# A nanobody interface on a DUF736 protein

The nanobody covers a patch of strands and loops on a DUF736 domain-containing protein from Alphaproteobacteria. The strands present leucine, isoleucine and tyrosine side chains among polar neighbours, bordered by a threonine-bearing loop, an aspartate-bearing loop and the target's N-terminus.

Target sequence: MSSKLASLTKNDKDIFVGTLATMAVRTRISIVPNAKAHGDQPDYRIFANGDYEIGAAWKKMSETTGNEYLSVKMAAPELGAMAIYANVIALDQIGEDNVTHLMLWSAREPQASASQMAA

Starting nanobody: QVQLVESGGGLVQAGGSLRLSCAASGFTVSSYAMGWYRQAPGKQRELVAAIFRSGKTKYGDSVKGRFTISRGNAKNTVYLQMNSLSVEDTAVYYCARIKADVEYVDKEDLVAYWGQGTQVTVSS

Predicted structure:
């Protein structure tokens, strides 16, 4: 279970809520649609405790499955010196406590994504 | 009610072949991502192969080209054909139904249901 960062519930306003849990941090988070996306702007913004922005997410499509997922980047002093990358994926069935999605940690190679860091 | 029962394991000589079967009950195998995982002594359980709802497949690097995952929808069964076996393939092999139809199936925390496992032993 070392790769799960959060269990999330997506509501009917396209907001994902849950608890982000690492060895050092346990906090409520929300992933909220970005109402005005322009160009490279993220599709979602991520907040801790309601209003402290810690990251962003982009809609992506899996080439393997054809299913949509969220590519997540989080960075804040409380999360450590380096950004945390993750993916939010939909469960096929609603889980315990109405969990609809999981946020899974991703080891991301900086070389392949150098131009993406401009966002 | 979800049940996964593996069969087809056993002792085989290096270079040989085995076919594993996973009979599923309580659900339709073609409606979910399904996988085979294995655990060698002293190692973490690892992805061997997955088959997605679309029929596309994913393989672990060490088995690519030698193993083939498939499903028989009429028998509600998932198969793993294992060719060119070597001692490094010795492990308990587990059938799994995966929580989500996504390519991150190499992480075992995405498994919703496990079978009991079947032992495969490759002798040199």
């Amino acid at each position: 279970m070392s790769s799960k960062l959060a269990s999330l519930t997506k509501n009917d306003k396209d907001i994902f809520v849950g608890t982000l849990a690492t060895m050092a941090v346990r906090t409520r988070i929300s992933i909220v649609p970005n109402a005005k996306a322009h160009g490279d702007q993220p599709d979602y913004r991520i907040f801790a405790n309601g209003d402290y922005e810690i990251g962003a997410a982009w809609k992506k499509m899996s080439e393997t499955t054809g299913n949509e997922y969220l590519s997540v980047k989080m960075a804040a002093p409380e999360l450590g010196a380096m950004a945390i990358y993750a993916n939010v994926i939909a469960l096929d069935q609603i889980g315990e406590d109405n969990v609809t999605h999981l946020m899974l940690w991703s080891a991301r190679e900086p070389q392949a994504s150098a131009s993406q860091m401009a966002a | 009610q979800v049940q996964l029962v593996e069969s087809g394991g056993g002792l085989v000589q290096a270079g040989g072949s085995l076919r594993l079967s996973c009979a599923a009950s309580g659900f339709t195998v073609s409606s979910y991502a399904m996988g085979w995982y294995r655990q060698a002594p002293g190692k973490q359980r690892e992805l061997v192969a997955a088959i997605f709802r679309s029929g596309k497949t994913k393989y672990g690097d060490s088995v690519k080209g030698r193993f083939t995952i498939s499903r028989g929808n009429a028998k509600n069964t998932v198969y793993l054909q294992m060719n060119s076996l070597s001692v490094e393939d010795t492990a308990v092999y587990y059938c799994a139904r995966i929580k989500a139809d996504v390519e991150y199936v190499d992480k075992e925390d995405l498994v919703a249901y496990w079978g009991q496992g079947t032992q495969v032993t490759v002798s040199s």

All structures here are computer models, and every outcome is predicted from them rather than measured. Residues are numbered sequentially along each chain, not by an antibody scheme. Each mutant is compared with the reference, the best design up to that point.

## CDR2 and CDR3 at the threonine loop

Phe52→Gln, in the binder's CDR2, lowers predicted affinity. The phenylalanine rests against target Thr64 and Thr65, whose methyl groups plausibly suit a ring better than a flexible amide. The mutant cannot be placed reliably, so its own contacts are unknown.

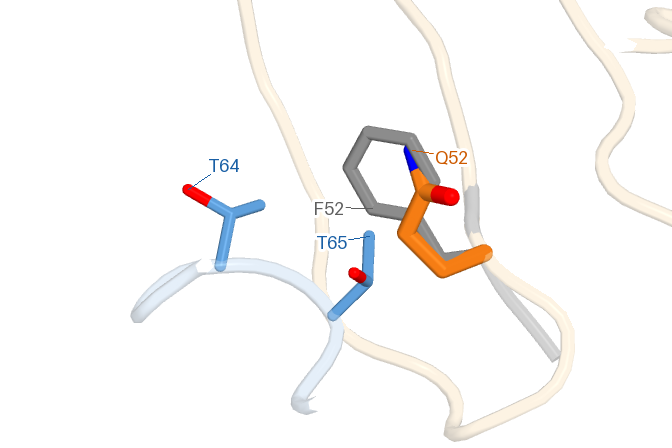
Phe52→Gln is overlaid on the reference pose beside target Thr64 and Thr65, with the old side chain gray, the new one orange and target residues blue. Here and below, any dashes link polar atoms that lie close in one sampled model; the text follows the consensus of the predictions, so the two can differ.

Glu103→Leu + Tyr104→Leu, in CDR3, also gives lower predicted affinity. In the reference, the glutamate hydrogen-bonds to target Ser62 and Thr64, and the tyrosine to target Asn87. Leucine side chains cannot make these bonds, but the mutant's pose is uncertain and the two effects cannot be separated.

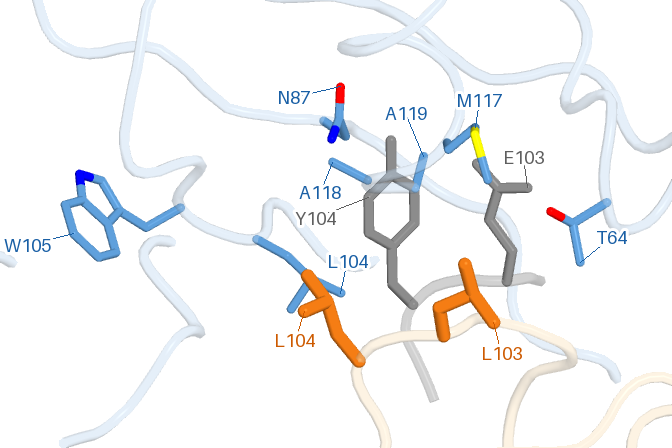
Glu103→Leu + Tyr104→Leu is shown with target residues including Thr64, Asn87 and Leu104.

## CDR3 across the N-terminus and strands

With Lys107→Ser, predicted affinity is much higher, and this mutant becomes the reference. The lysine merely lies against target Ser3, whereas the short serine hydrogen-bonds to it, which may seat the loop better. Other contacts rearrange: binder Tyr104 moves its hydrogen bond from target Asn87 to Tyr69 and gains packing against target Ile89, while binder Arg97 and Glu103 lose their bonds to target Gln93 and Thr64, respectively.

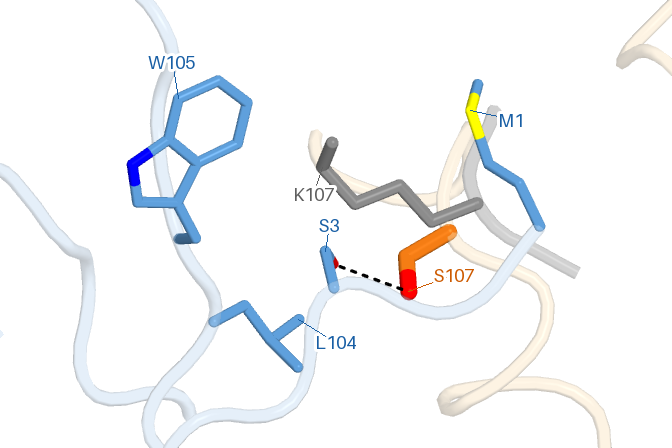
Lys107→Ser is shown with target Met1, Ser3, Leu104 and Trp105.

Tyr104→Phe raises predicted affinity greatly and is carried forward. Removing the hydroxyl removes the hydrogen bond to target Tyr69, but the ring still packs against target Tyr69, Asn87 and Ile89. A polar group must shed water to enter an interface, and this hydroxyl's bond may not repay that cost.

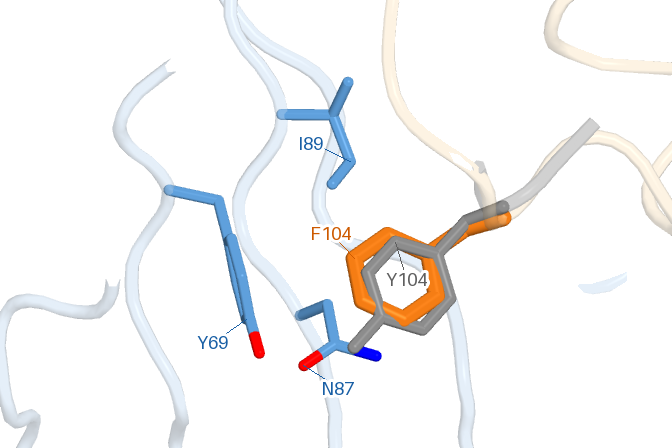
Tyr104→Phe is shown with target Tyr69, Asn87 and Ile89.

Lys99→Leu lowers predicted affinity. Either residue touches target Leu91 and forms a backbone-to-backbone hydrogen bond with target Asp92, so the contacts do not explain the difference.

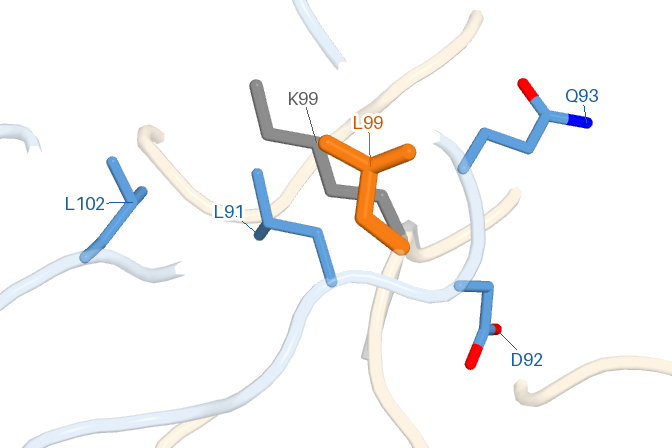
Lys99→Leu appears beside target Leu91, Asp92, Gln93 and Leu102.

For Phe104→Ser, predicted affinity is far lower. The ring's packing against target Tyr69, Asn87 and Ile89 gives way to glancing contacts, suggesting that serine is too small and polar to cover this surface. Hydrogen bonds from binder Asp101 to target Asn67 and from binder Glu103 to target Ser62 also disappear.

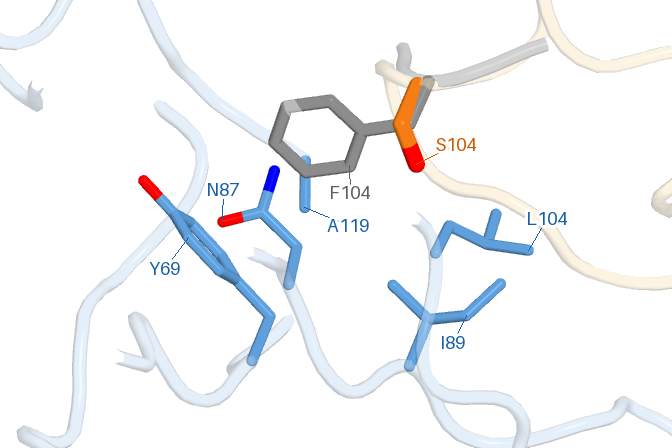
Phe104→Ser is shown with target residues including Tyr69, Asn87 and Ile89.

Ala100→Gly + Ser107→Asp sharply lowers predicted affinity. Binder position 100 only grazes the target in either form. The aspartate lies against target Leu104 instead of bonding to target Ser3, and binder Gln44 and Glu108 lose contacts with target Met1. Either a disturbed fit at the N-terminus or glycine's added flexibility could be responsible.

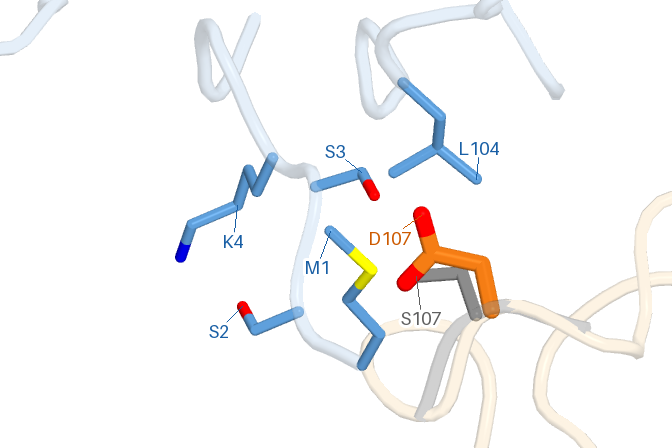
Ser107→Asp is shown with target Met1 through Lys4 and Leu104.

Glu103→Leu + Phe104→Tyr likewise leaves predicted affinity far lower. The leucine loses the glutamate's bond to target Ser62, the tyrosine bonds to target Asn87, and the pose shifts, with bonds to target Met1 and Ser3 lost. The earlier comparison of tyrosine with phenylalanine suggests that the hydroxyl contributes, but leucine's share is unknown.

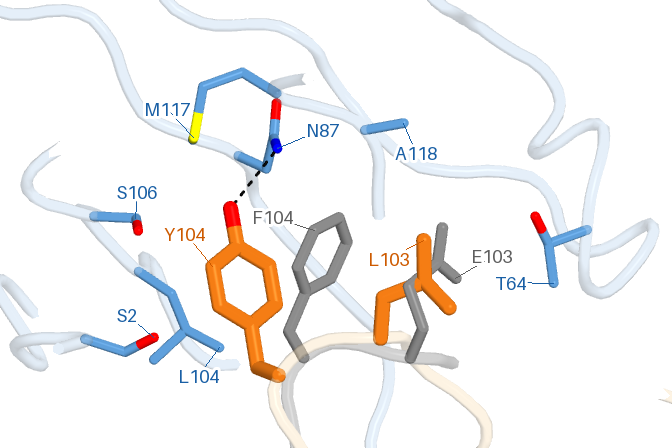
Glu103→Leu + Phe104→Tyr appears with target residues including Ser2, Thr64, Asn87, Leu104 and Met117.

Glu103→Gln leaves predicted affinity essentially unchanged, and the reference keeps glutamate. Glutamine gives up packing against target Thr64 but preserves the hydrogen bond to target Ser62. The negative charge therefore seems dispensable here.

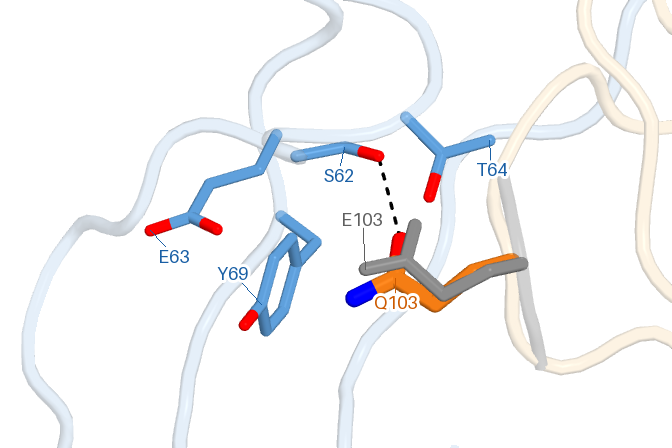
Glu103→Gln is shown with target Ser62, Glu63, Thr64 and Tyr69.

## Around the aspartate loop

Arg53→Ser, in CDR2, results in lower predicted affinity. Arginine forms a salt bridge with target Asp92, while the short, neutral serine makes no consistent contact with the target. The missing charge pair is the likely cause, although binder Asp101 also loses a hydrogen bond to target Asn67.

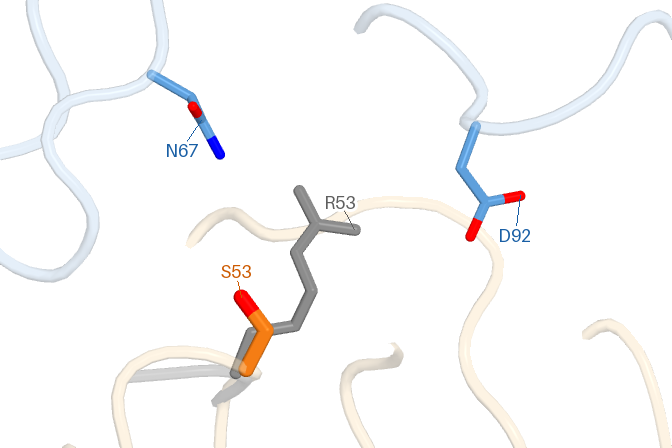
Arg53→Ser is shown with target Asn67 and Asp92.

With Ile98→Phe + Val102→Ser, in CDR3, predicted affinity is higher, and both substitutions enter the reference. Binder position 98 only brushes target Asp92 before and after, and serine gives up valine's packing against target Ile89. Binder Lys56 gains a hydrogen bond to the backbone of target Glu63, while binder Asp101 loses contacts with target Thr65. This exchange does not clearly explain the gain, and neither substitution can be credited alone.

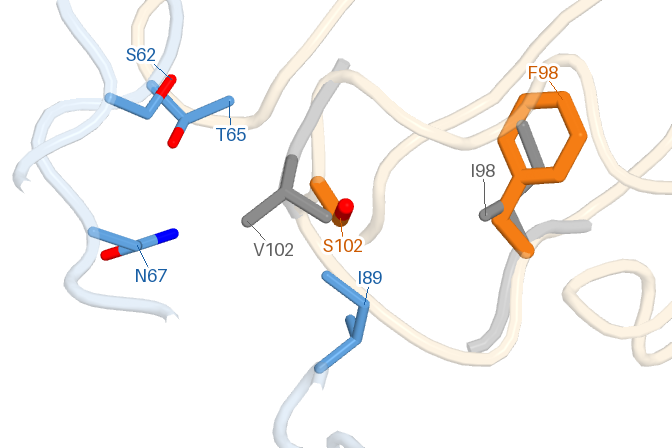
Ile98→Phe + Val102→Ser appears with target Ser62, Thr65, Asn67 and Ile89.

## The polar margins and the nonpolar patch

Ser107→Leu lowers predicted affinity. Leucine rests against target Ser2 and Ser3 but cannot replace serine's hydrogen bond. Binder Glu108 and Asp109 also lose bonds to the backbone of target Met1 and Lys4. As with lysine, a larger side chain seems to fit poorly beside the N-terminus.

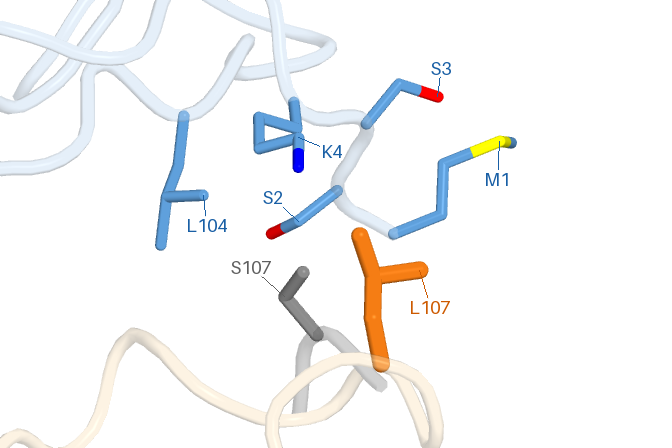
Ser107→Leu is shown with target Met1 through Lys4 and Leu104.

Lys56→Tyr, in CDR2, also has lower predicted affinity. Tyrosine keeps the contact with target Thr64 but loses the bond to the backbone of target Glu63, which lysine's flexible amine may reach more easily. New contacts with the threonine and aspartate loops apparently fail to offset this and the loss of bonds at the target's N-terminus.

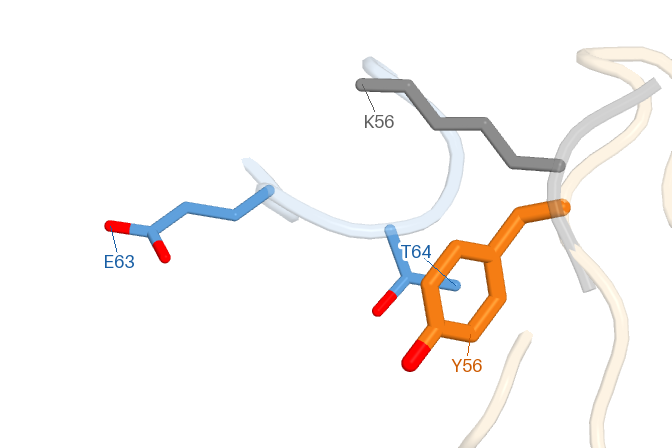
Lys56→Tyr is shown beside target Glu63 and Thr64.

After Phe104→Val + Leu110→Arg, predicted affinity is much lower, and no dependable pose emerges. In the reference, both binder residues meet target Ile89, and Leu110 also covers target Leu104. Shrinking one side chain and charging the other probably spoils this nonpolar packing, though their separate costs are unresolved.

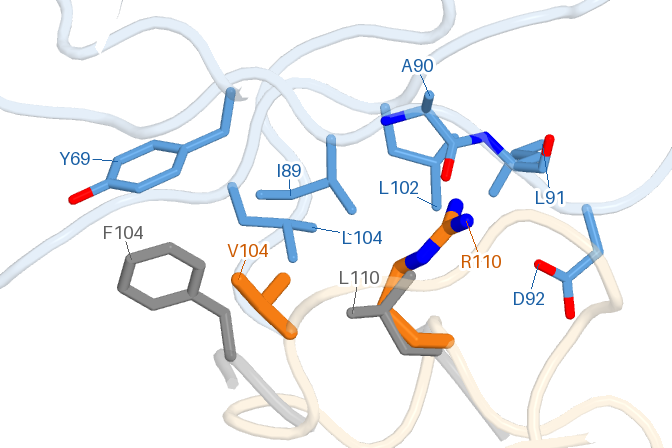
Phe104→Val + Leu110→Arg is overlaid on the reference pose with target residues including Tyr69, Ile89, Leu102 and Leu104.

Arg53→Asn + Asp101→Asn lowers predicted affinity steeply. The salt bridge to target Asp92 disappears. Binder Asn101 bonds through its backbone to target Asn67 and Asp92 but lacks the aspartate's side-chain bond to Asn67. Binder Phe104 also loses contact with target Ile89, and bonds to the target's N-terminus are lost. The Arg53→Ser result suggests that losing arginine accounts for part of the drop.

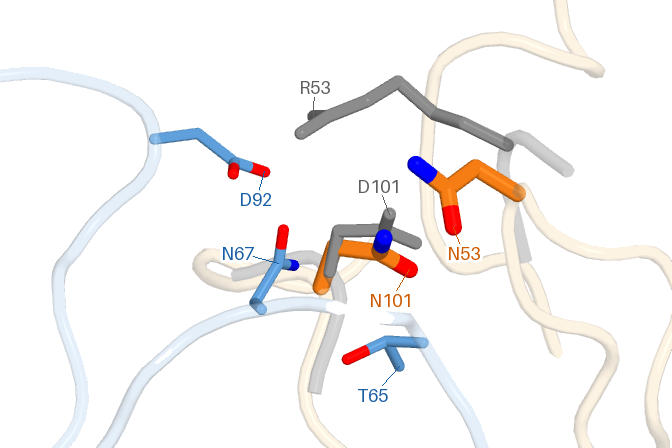
Arg53→Asn + Asp101→Asn appears with target Thr65, Asn67 and Asp92.

For Asp109→Thr, predicted affinity is lower. Threonine still bonds to target Ser2 and touches target Lys4, but loses the bonds to the backbone of target Ser3 and Lys4. A carboxylate can accept hydrogen bonds from neighbouring backbone amides, an arrangement that a lone hydroxyl probably cannot match.

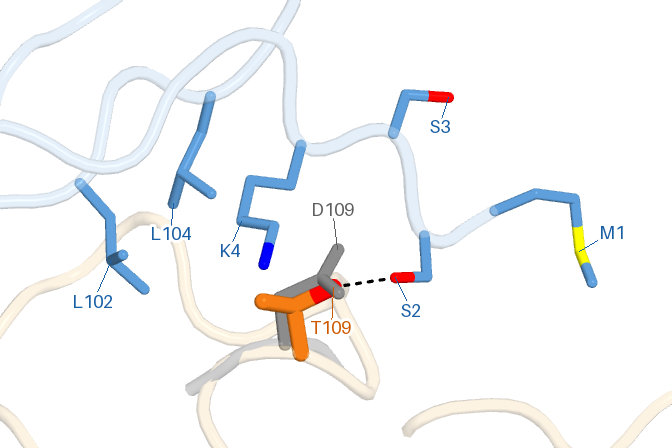
Asp109→Thr is shown with target Met1 through Lys4, Leu102 and Leu104.

## The whole interface

The best design of the series carries Ile98→Phe + Val102→Ser + Tyr104→Phe + Lys107→Ser. Its predicted affinity is far higher than that of the starting nanobody, and its interface is modelled with confidence.

Final sequence: QVQLVESGGGLVQAGGSLRLSCAASGFTVSSYAMGWYRQAPGKQRELVAAIFRSGKTKYGDSVKGRFTISRGNAKNTVYLQMNSLSVEDTAVYYCARFKADSEFVDSEDLVAYWGQGTQVTVSS

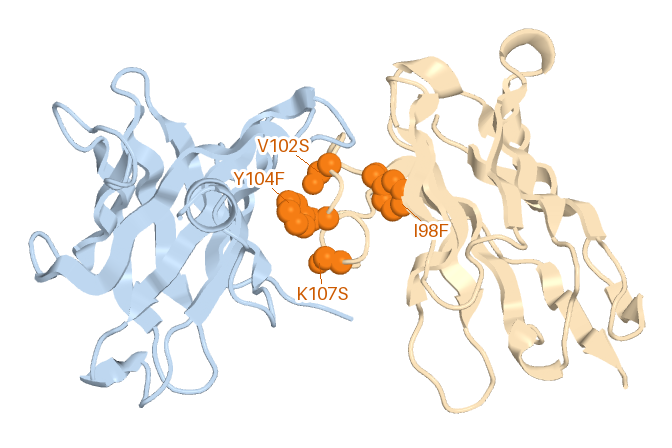
The final complex is shown with the target pale blue, the binder pale orange and the side chains that differ from the start as orange spheres.

On the target's strands, the predictions favor nonpolar cover. Phenylalanine at binder position 104 suits target Tyr69, Asn87 and Ile89 much better than tyrosine or serine does. Binder Leu110 extends that cover to target Leu104, although its contribution is never isolated.

At the target's N-terminus, they favor hydrogen bonding from a small serine at binder position 107 and an aspartate at 109. Lysine or leucine at 107 and threonine at 109 are best avoided.

Around the other loops, they favor binder Phe52 against the threonines, Arg53 paired with target Asp92, and Lys56 reaching the backbone of target Glu63. Binder position 103 accepts glutamate or glutamine as a partner for target Ser62, and position 99 prefers lysine to leucine. Support for binder Phe98, Asp101 and Ser102 comes only from paired substitutions. Overall, the predictions favor keeping the rings at binder positions 52 and 104, and disfavor trading the surrounding polar contacts for hydrophobic bulk.